The target is an archaeal HNH domain-containing protein: MTLKQSTTQIVNSMIDEYGFLFCQYCNRSDGPLSPPHHIIFKSERPGHPELHNVRNLILLCFECHDKFHGKIKGFTKHGMRKELIVERNLNKLFGD

The starting binder is a nanobody, numbered sequentially along its chain: QVQLVESGGGSVQAGGSLRLSCAASGRTSSIGAMAWFRQAPGKERENVAVIDNEEGFEYYAESVKGRFTISRDNAKNTVYLQMNSLKPEDTAVYYCAAAEHINVNFLRPGSWDYWGQGTQVTVSS

Modelled complex:
Amino acid sequence: MTLKQSTTQIVNSMIDEYGFLFCQYCNRSDGPLSPPHHIIFKSERPGHPELHNVRNLILLCFECHDKFHGKIKGFTKHGMRKELIVERNLNKLFGD
Amino acid sequence: QVQLVESGGGSVQAGGSLRLSCAASGRTSSIGAMAWFRQAPGKERENVAVIDNEEGFEYYAESVKGRFTISRDNAKNTVYLQMNSLKPEDTAVYYCAAAEHINVNFLRPGSWDYWGQGTQVTVSS
């Protein structure tokens, strides 16, 4: 699937089930959201067929987006990212 | 500030097509998401379609899926709504909306920062 198709699927699934969007890390359901973010980066698996899989995309509020990139003291990108990789079973998805 | 101007409304028989345009001007580089809403007489304004950035998502209200297509021409700062297989229940004033970022409550009119003045679409049976 393309990035746009997968992002569209994420959004439509949330609206169909809940009637609104929310941050997929902290569950905040108010305010603006950052564009969907790859958990395993494009630079780490260039051209991989699963790169745009909905399991490898996460919709974040701006606060959690900053945590994901290690911009908030007490949070590292390795910790949050490792948690998401395990929780979503992404190593199996990518054949690692 | 951002100004939005709709065009392309009019009258058409059921089964016909119309293409709406919404031209954005002003501080357009800050626009992340754009949408179409509509309001029929005596009804509340409702979301019709949403488009985020080119790599983002598209959303369509259930009542228009498969009949309407939203698209965006970033070079012209314009969003379009191609309306096919029109029905009398599509009769409404159609509004263009814009926001810097998509909101969790993007189906609600209050989640949009900028609005056009609207264009009338009338579909006769």
């Amino acid at each position: 699937m393309t990035l746009k198709q997968s992002t569209t699927q994420i959004v439509n699934s949330m609206i169909d089930e809940y009637g609104f969007l929310f941050c997929q890390y902290c569950n905040r359901s108010d305010g603006p959201l950052s564009p969907p973010h790859h958990i395993i980066f494009k630079s780490e698996r260039p051209g991989h067929p699963e790169l745009h899989n909905v399991r490898n995309l996460i919709l974040l509020c701006f606060e959690c987006h900053d945590k994901f990139h290690g911009k908030i003291k007490g949070f590292t990108k390795h910790g949050m990212r490792k948690e998401l990789i395990v929780e979503r079973n992404l190593n199996k998805l990518f054949g690692d | 500030q951002v100004q939005l101007v709709e065009s392309g409304g009019g009258s058409v028989q059921a089964g016909g097509s119309l293409r709406l345009s919404c031209a954005a001007s002003g501080r357009t580089s800050s626009i992340g998401a754009m949408a179409w809403f509509r309001q029929a007489p005596g009804k509340e304004r409702e979301n019709v379609a949403v488009i985020d950035n080119e790599e983002g998502f598209e959303y369509y209200a259930e009542s228009v899926k498969g009949r309407f297509t939203i698209s965006r021409d970033n070079a012209k700062n314009t969003v379009y709504l191609q309306m096919n297989s029109l029905k009398p229940e599509d009769t409404a004033v159609y509004y263009c909306a814009a926001a810097e970022h998509i909101n969790v409550n993007f189906l609600r009119p209050g989640s949009w920062d900028y609005w056009g003045q609207g264009t009338q679409v009338t579909v006769s049976s």

All structures and binding effects described here are computed predictions, and none has been measured.

The first design makes the CDR3 mutation N103S, shortening an asparagine that rests against the target's Gly31. The predicted outcome for engagement of the target is a large loss. The variant cannot be placed reliably, so no new contacts explain the result. The starting binder remains the incumbent, the best design so far.

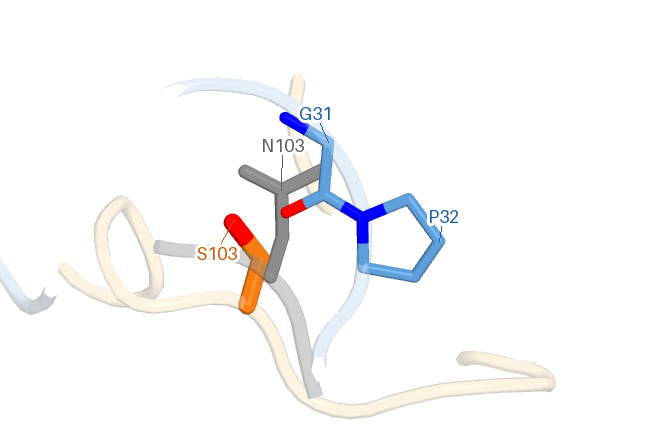
N103S, overlaid on the earlier pose, near target Gly31 and Pro32, with the old side chain gray, the new one orange and target residues blue. Dashes in these pictures mark polar contacts in a single prediction; the discussion ignores those that don't recur across predictions.

In CDR2, Y59F removes the hydroxyl from a tyrosine lying against target Ile15. Once it is introduced, the modelled interaction persists essentially unaltered. Phenylalanine keeps the contact, suggesting that the hydroxyl adds little. The incumbent stands.

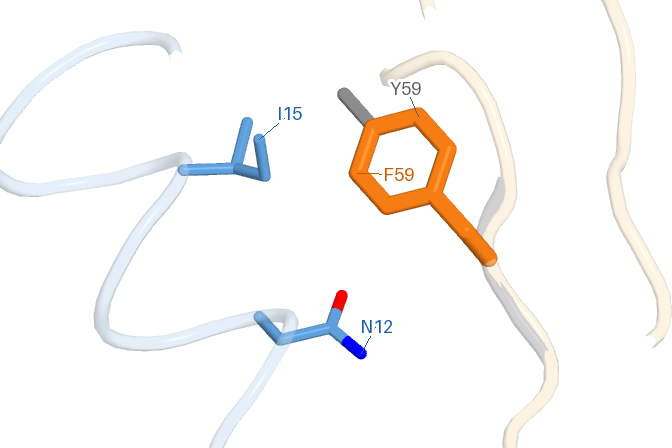
Y59F beside target Asn12 and Ile15.

L107K puts a charge in place of a CDR3 leucine that also meets target Ile15. The model expects binding to fall. The lysine only grazes target Ile15 and Gly19, probably because its charged tip favors water over a nonpolar surface. Leucine stays.

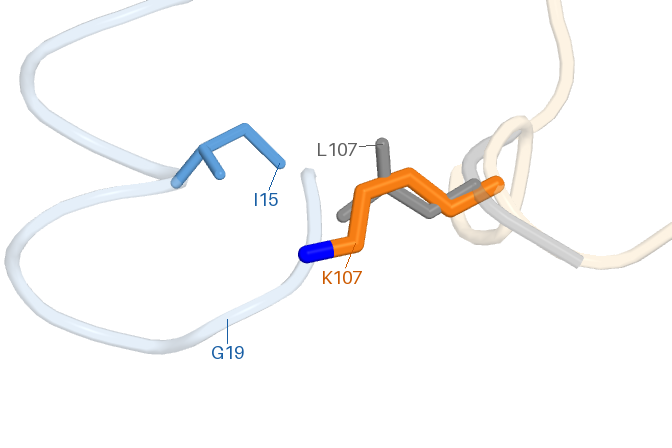
L107K with target Ile15 and Gly19.

V104T alters a CDR3 valine that sits among target Leu21, Ser29, Asp30 and Leu33 and forms main-chain hydrogen bonds with Leu21 and Gly31. Relative to the incumbent, it makes the nanobody a better predicted binder. Threonine keeps those bonds and adds others to the target backbone at Ser29, Asp30 and Gly31, while binder Asn105 gains one to Ser29. A hydroxyl on a valine-sized side chain seems to satisfy this loop's polar groups without crowding them. V104T is carried forward.

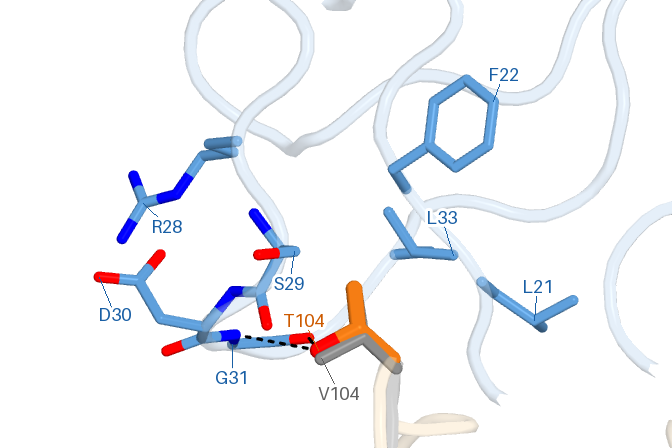
V104T amid target Leu21, Ser29, Asp30, Gly31 and Leu33.

The next design pairs H101L with N103S in CDR3, where the histidine touches target Pro32 and Phe62 and the asparagine touches Gly31. The binder bearing both is predicted to underperform the incumbent. Leucine retains the histidine's partners, but serine merely brushes target Leu21, Gly31 and Pro32. Its earlier showing makes serine the likelier cause, although H101L is not tested alone. Neither is kept.

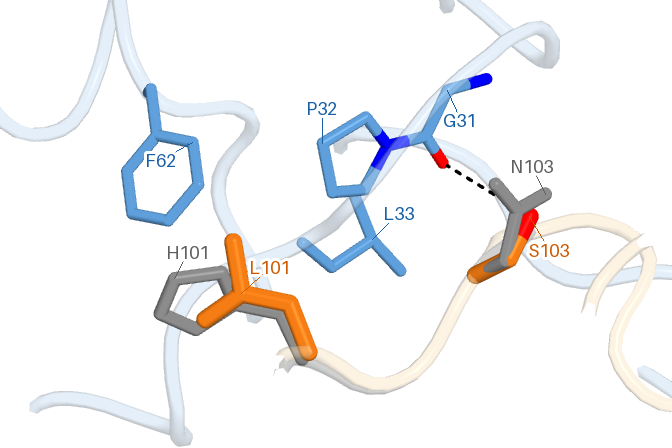
H101L and N103S near target Gly31, Pro32, Leu33 and Phe62.

G56L and N105Q come together, changing a CDR2 glycine that scarcely reaches target Lys4 and Thr7 and the CDR3 asparagine bonded to the backbone of target Ser29. The computed outcome for target engagement is an improvement. Leucine now meets target Leu3 and Pro36, while glutamine keeps the Ser29 bond and reaches target Phe20. Binder Glu58 loses a backbone hydrogen bond to target Thr8. Both larger side chains plausibly bury more nonpolar surface, but their contributions cannot be separated. This design becomes the incumbent.

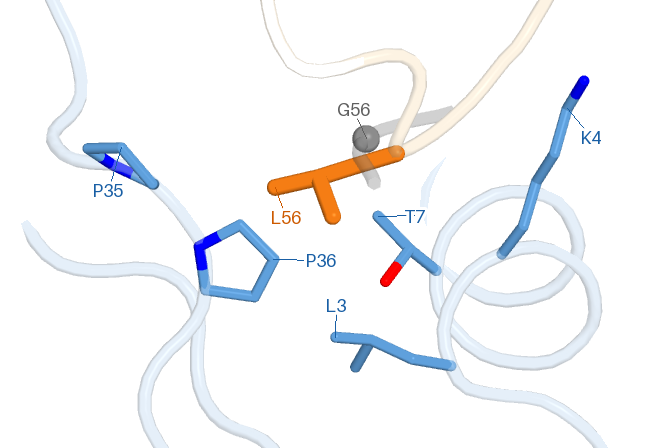
G56L with target Leu3, Lys4, Thr7, Pro35 and Pro36.

T104Q and L107V replace the threonine bonded to the target's Ser29 to Gly31 stretch and the leucine on target Ile15. With both introduced, the predicted interaction weakens greatly. Yet glutamine makes extensive contacts, now reaching target Arg28, and valine still touches Ile15, so the contacts do not explain the loss. Burying a longer polar side chain may be costly, or valine may cover Ile15 less well. The pair is dropped.

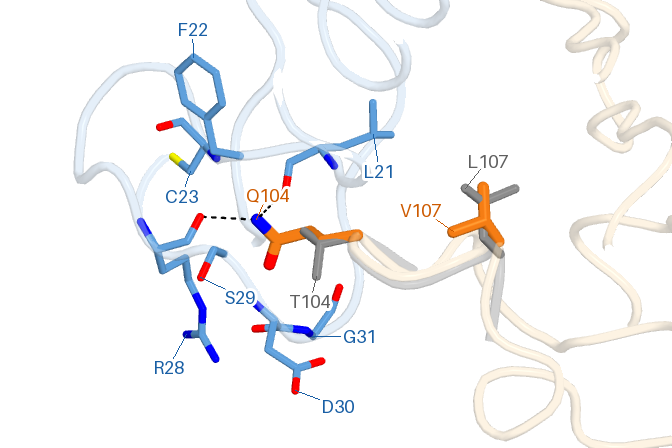
The T104Q and L107V design near target Leu21, Phe22 and Arg28 to Gly31.

E55D shortens a CDR2 glutamate in marginal contact with target Lys4. Here the model expects binding to hold. Aspartate settles against the lysine and forms a salt bridge, whose benefit may be offset by the cost of shedding water from both charges. Glutamate is retained.

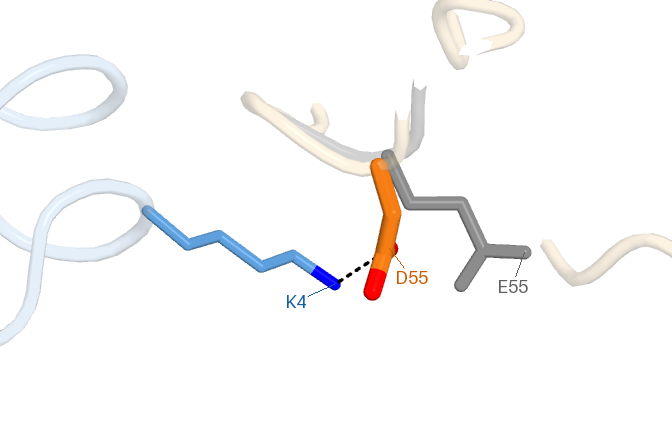
E55D beside target Lys4.

E58T removes another CDR2 glutamate, one that lies against target Lys4 and forms a salt bridge with it. Relative to the incumbent, the result is a roughly equivalent binder in the prediction. Threonine gives up the bridge, and its backbone bonds to target Thr8. Charge pairing with Lys4 again appears to matter little, and the incumbent is unchanged.

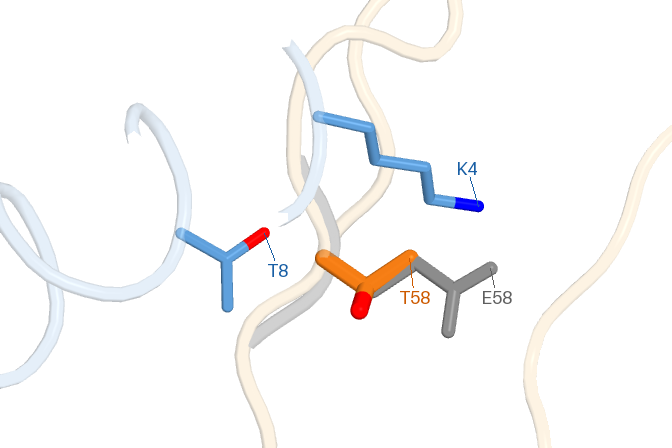
E58T with target Lys4 and Thr8.

I102N changes a CDR3 isoleucine whose main chain hydrogen-bonds to that of target Leu33. The binder bearing it is expected to fall far short of the incumbent. The bond disappears, and asparagine only skims target Pro32 and Leu33. Binder Leu56 also leaves target Leu3 and Pro36, and binder His101 leaves target Phe62. The nonpolar side chain, which is kept, may hold CDR3 in a shape on which these contacts depend.

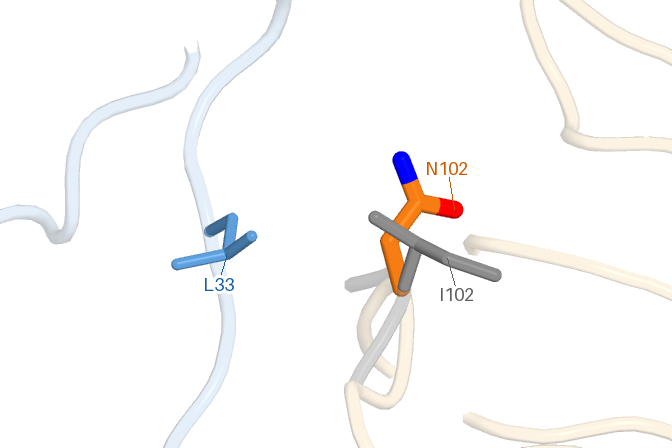
I102N next to target Leu33.

I102L exchanges the same isoleucine, bonded to target Leu33, for its isomer. The predicted outcome for engagement is no appreciable change. The main-chain bond survives, suggesting that aliphatic character matters more here than the position of the branch. The mutation is not adopted.

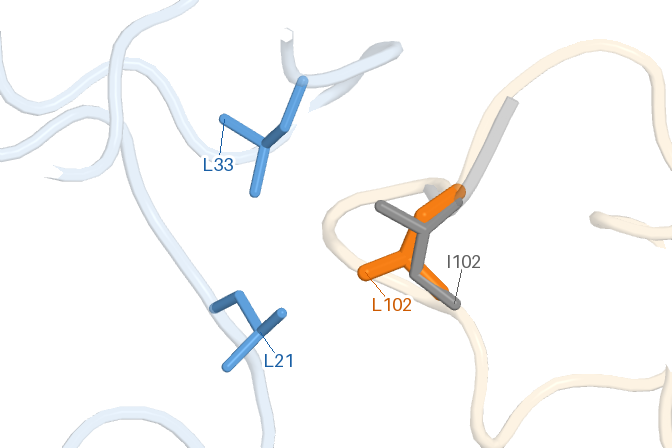
I102L near target Leu21 and Leu33.

In CDR1, G32Y adds an aromatic ring where glycine has no steady contact with the target. Once it is introduced, the computed interaction stays much as it was. Tyrosine lies against target Pro35, a contact perhaps too peripheral to count. Glycine remains.

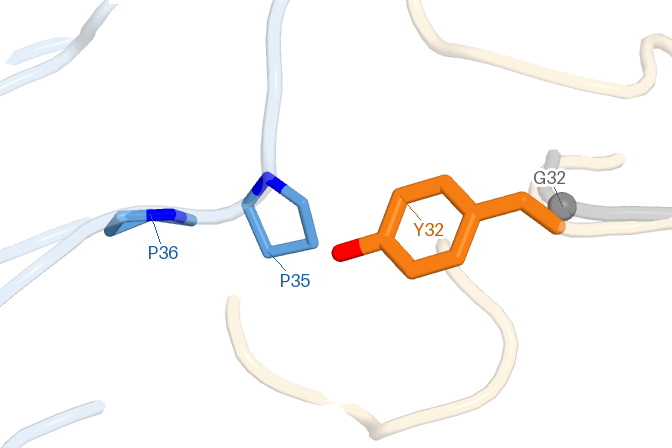
G32Y with target Pro35 and Pro36.

L56I moves the branch point of the CDR2 leucine that touches target Leu3 and Pro36. The model expects binding to rise. Isoleucine keeps both partners and adds target Thr7. Binder Phe57 trades target Thr7 and Thr8 for Leu21, and binder Phe106 loses target Val11. Branching nearer the backbone may fit the target helix better and let the neighboring ring resettle. L56I joins the incumbent.

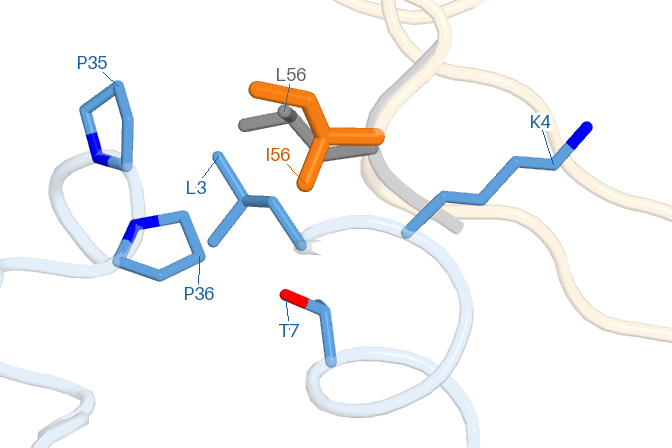
L56I among target Leu3, Lys4, Thr7, Pro35 and Pro36.

I102R brings a long, charged side chain to the position whose backbone pairs with target Leu33. Relative to the incumbent, it makes a far poorer predicted binder. The backbone bond is lost, leaving only glancing contacts with target Pro32, Leu33 and Pro35. Binder Ile56 and Phe57 shift, and binder His101 again parts from target Phe62. As with asparagine, polarity here seems to unsettle the loop. Isoleucine stays.

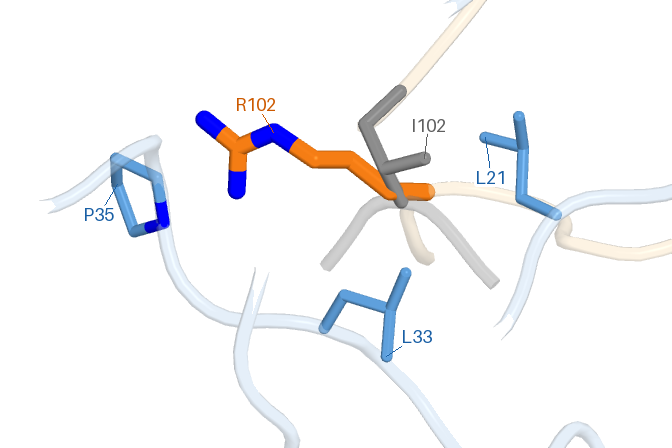
I102R near target Leu21, Leu33 and Pro35.

E54W and N103L replace a CDR2 glutamate at the fringe of target Pro35 and the CDR3 asparagine on target Gly31. The binder bearing them is predicted to underperform the incumbent by a wide margin. Tryptophan still hardly meets Pro35, while leucine touches target Gly31 and Pro32. Binder Glu62 also comes close to the like-charged target Asp16. That repulsion, the added bulk or the loss of asparagine could each contribute, and both mutations are discarded.

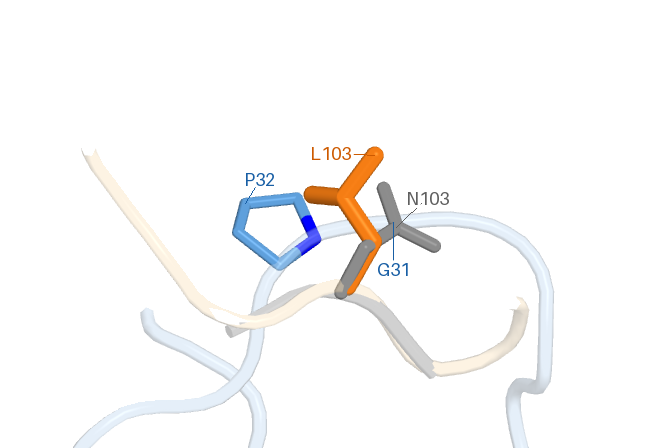
N103L beside target Gly31 and Pro32.

Y59L and T104Y change the tyrosine on target Ile15 and the threonine bonded to target Ser29, Asp30 and Gly31. The modelled outcome for engagement is a large loss. Leucine contacts target Val11 instead of Ile15. The new tyrosine extends to target Phe22, Cys23 and Cys61, bonding to the backbone of the last, but forfeits threonine's side-chain bonds and the main-chain bond to target Leu21. Binder Gln105 also loses target Phe20. The ring may be too large for the original fit, although Y59L could share responsibility. Neither is carried forward.

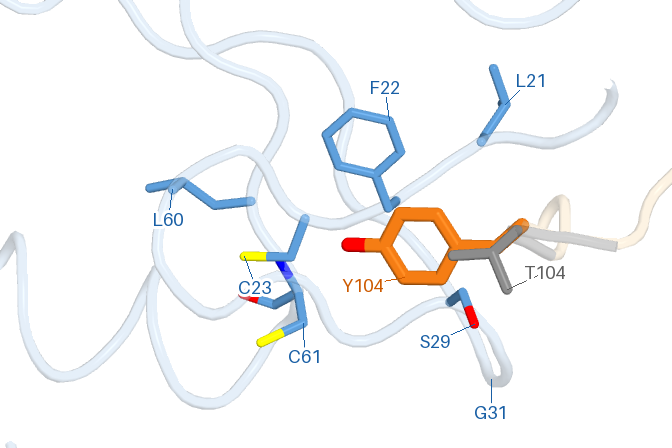
T104Y amid target Leu21, Phe22, Cys23, Gly31 and Cys61.

The best design overall carries G56I, V104T and N105Q, has a confidently modelled interface, and is predicted to bind far better than the starting nanobody: QVQLVESGGGSVQAGGSLRLSCAASGRTSSIGAMAWFRQAPGKERENVAVIDNEEIFEYYAESVKGRFTISRDNAKNTVYLQMNSLKPEDTAVYYCAAAEHINTQFLRPGSWDYWGQGTQVTVSS

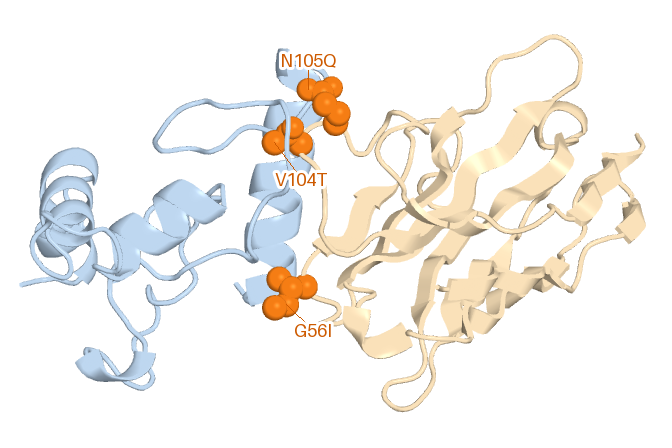
The final complex, with the target pale blue, the binder pale orange and side chains that differ from the start as orange spheres.

The predictions favor a binder whose CDR3 hydrogen-bonds to the target backbone at Leu21 and along the loop from Ser29 to Leu33. On the binder, this means a small, hydroxyl-bearing threonine at 104, an aliphatic isoleucine or leucine at 102, and asparagine retained at 103. Largely nonpolar contacts surround this center. Binder Ile56 spans target Leu3, Thr7 and Pro36, while binder Phe57, Phe106, Leu107 and an aromatic ring at 59 cover target Val11, Ile15 and Leu21. Binder Gln105 reaches target Phe20, though its separate worth is unknown.

The predictions disfavor polar or charged residues at binder position 102, serine at 103 and lysine at 107. Larger side chains at 104 and leucine at 103 also look risky, although they appear only in paired mutations. An extra salt bridge to target Lys4 or a ring against target Pro35 brings no evident predicted gain.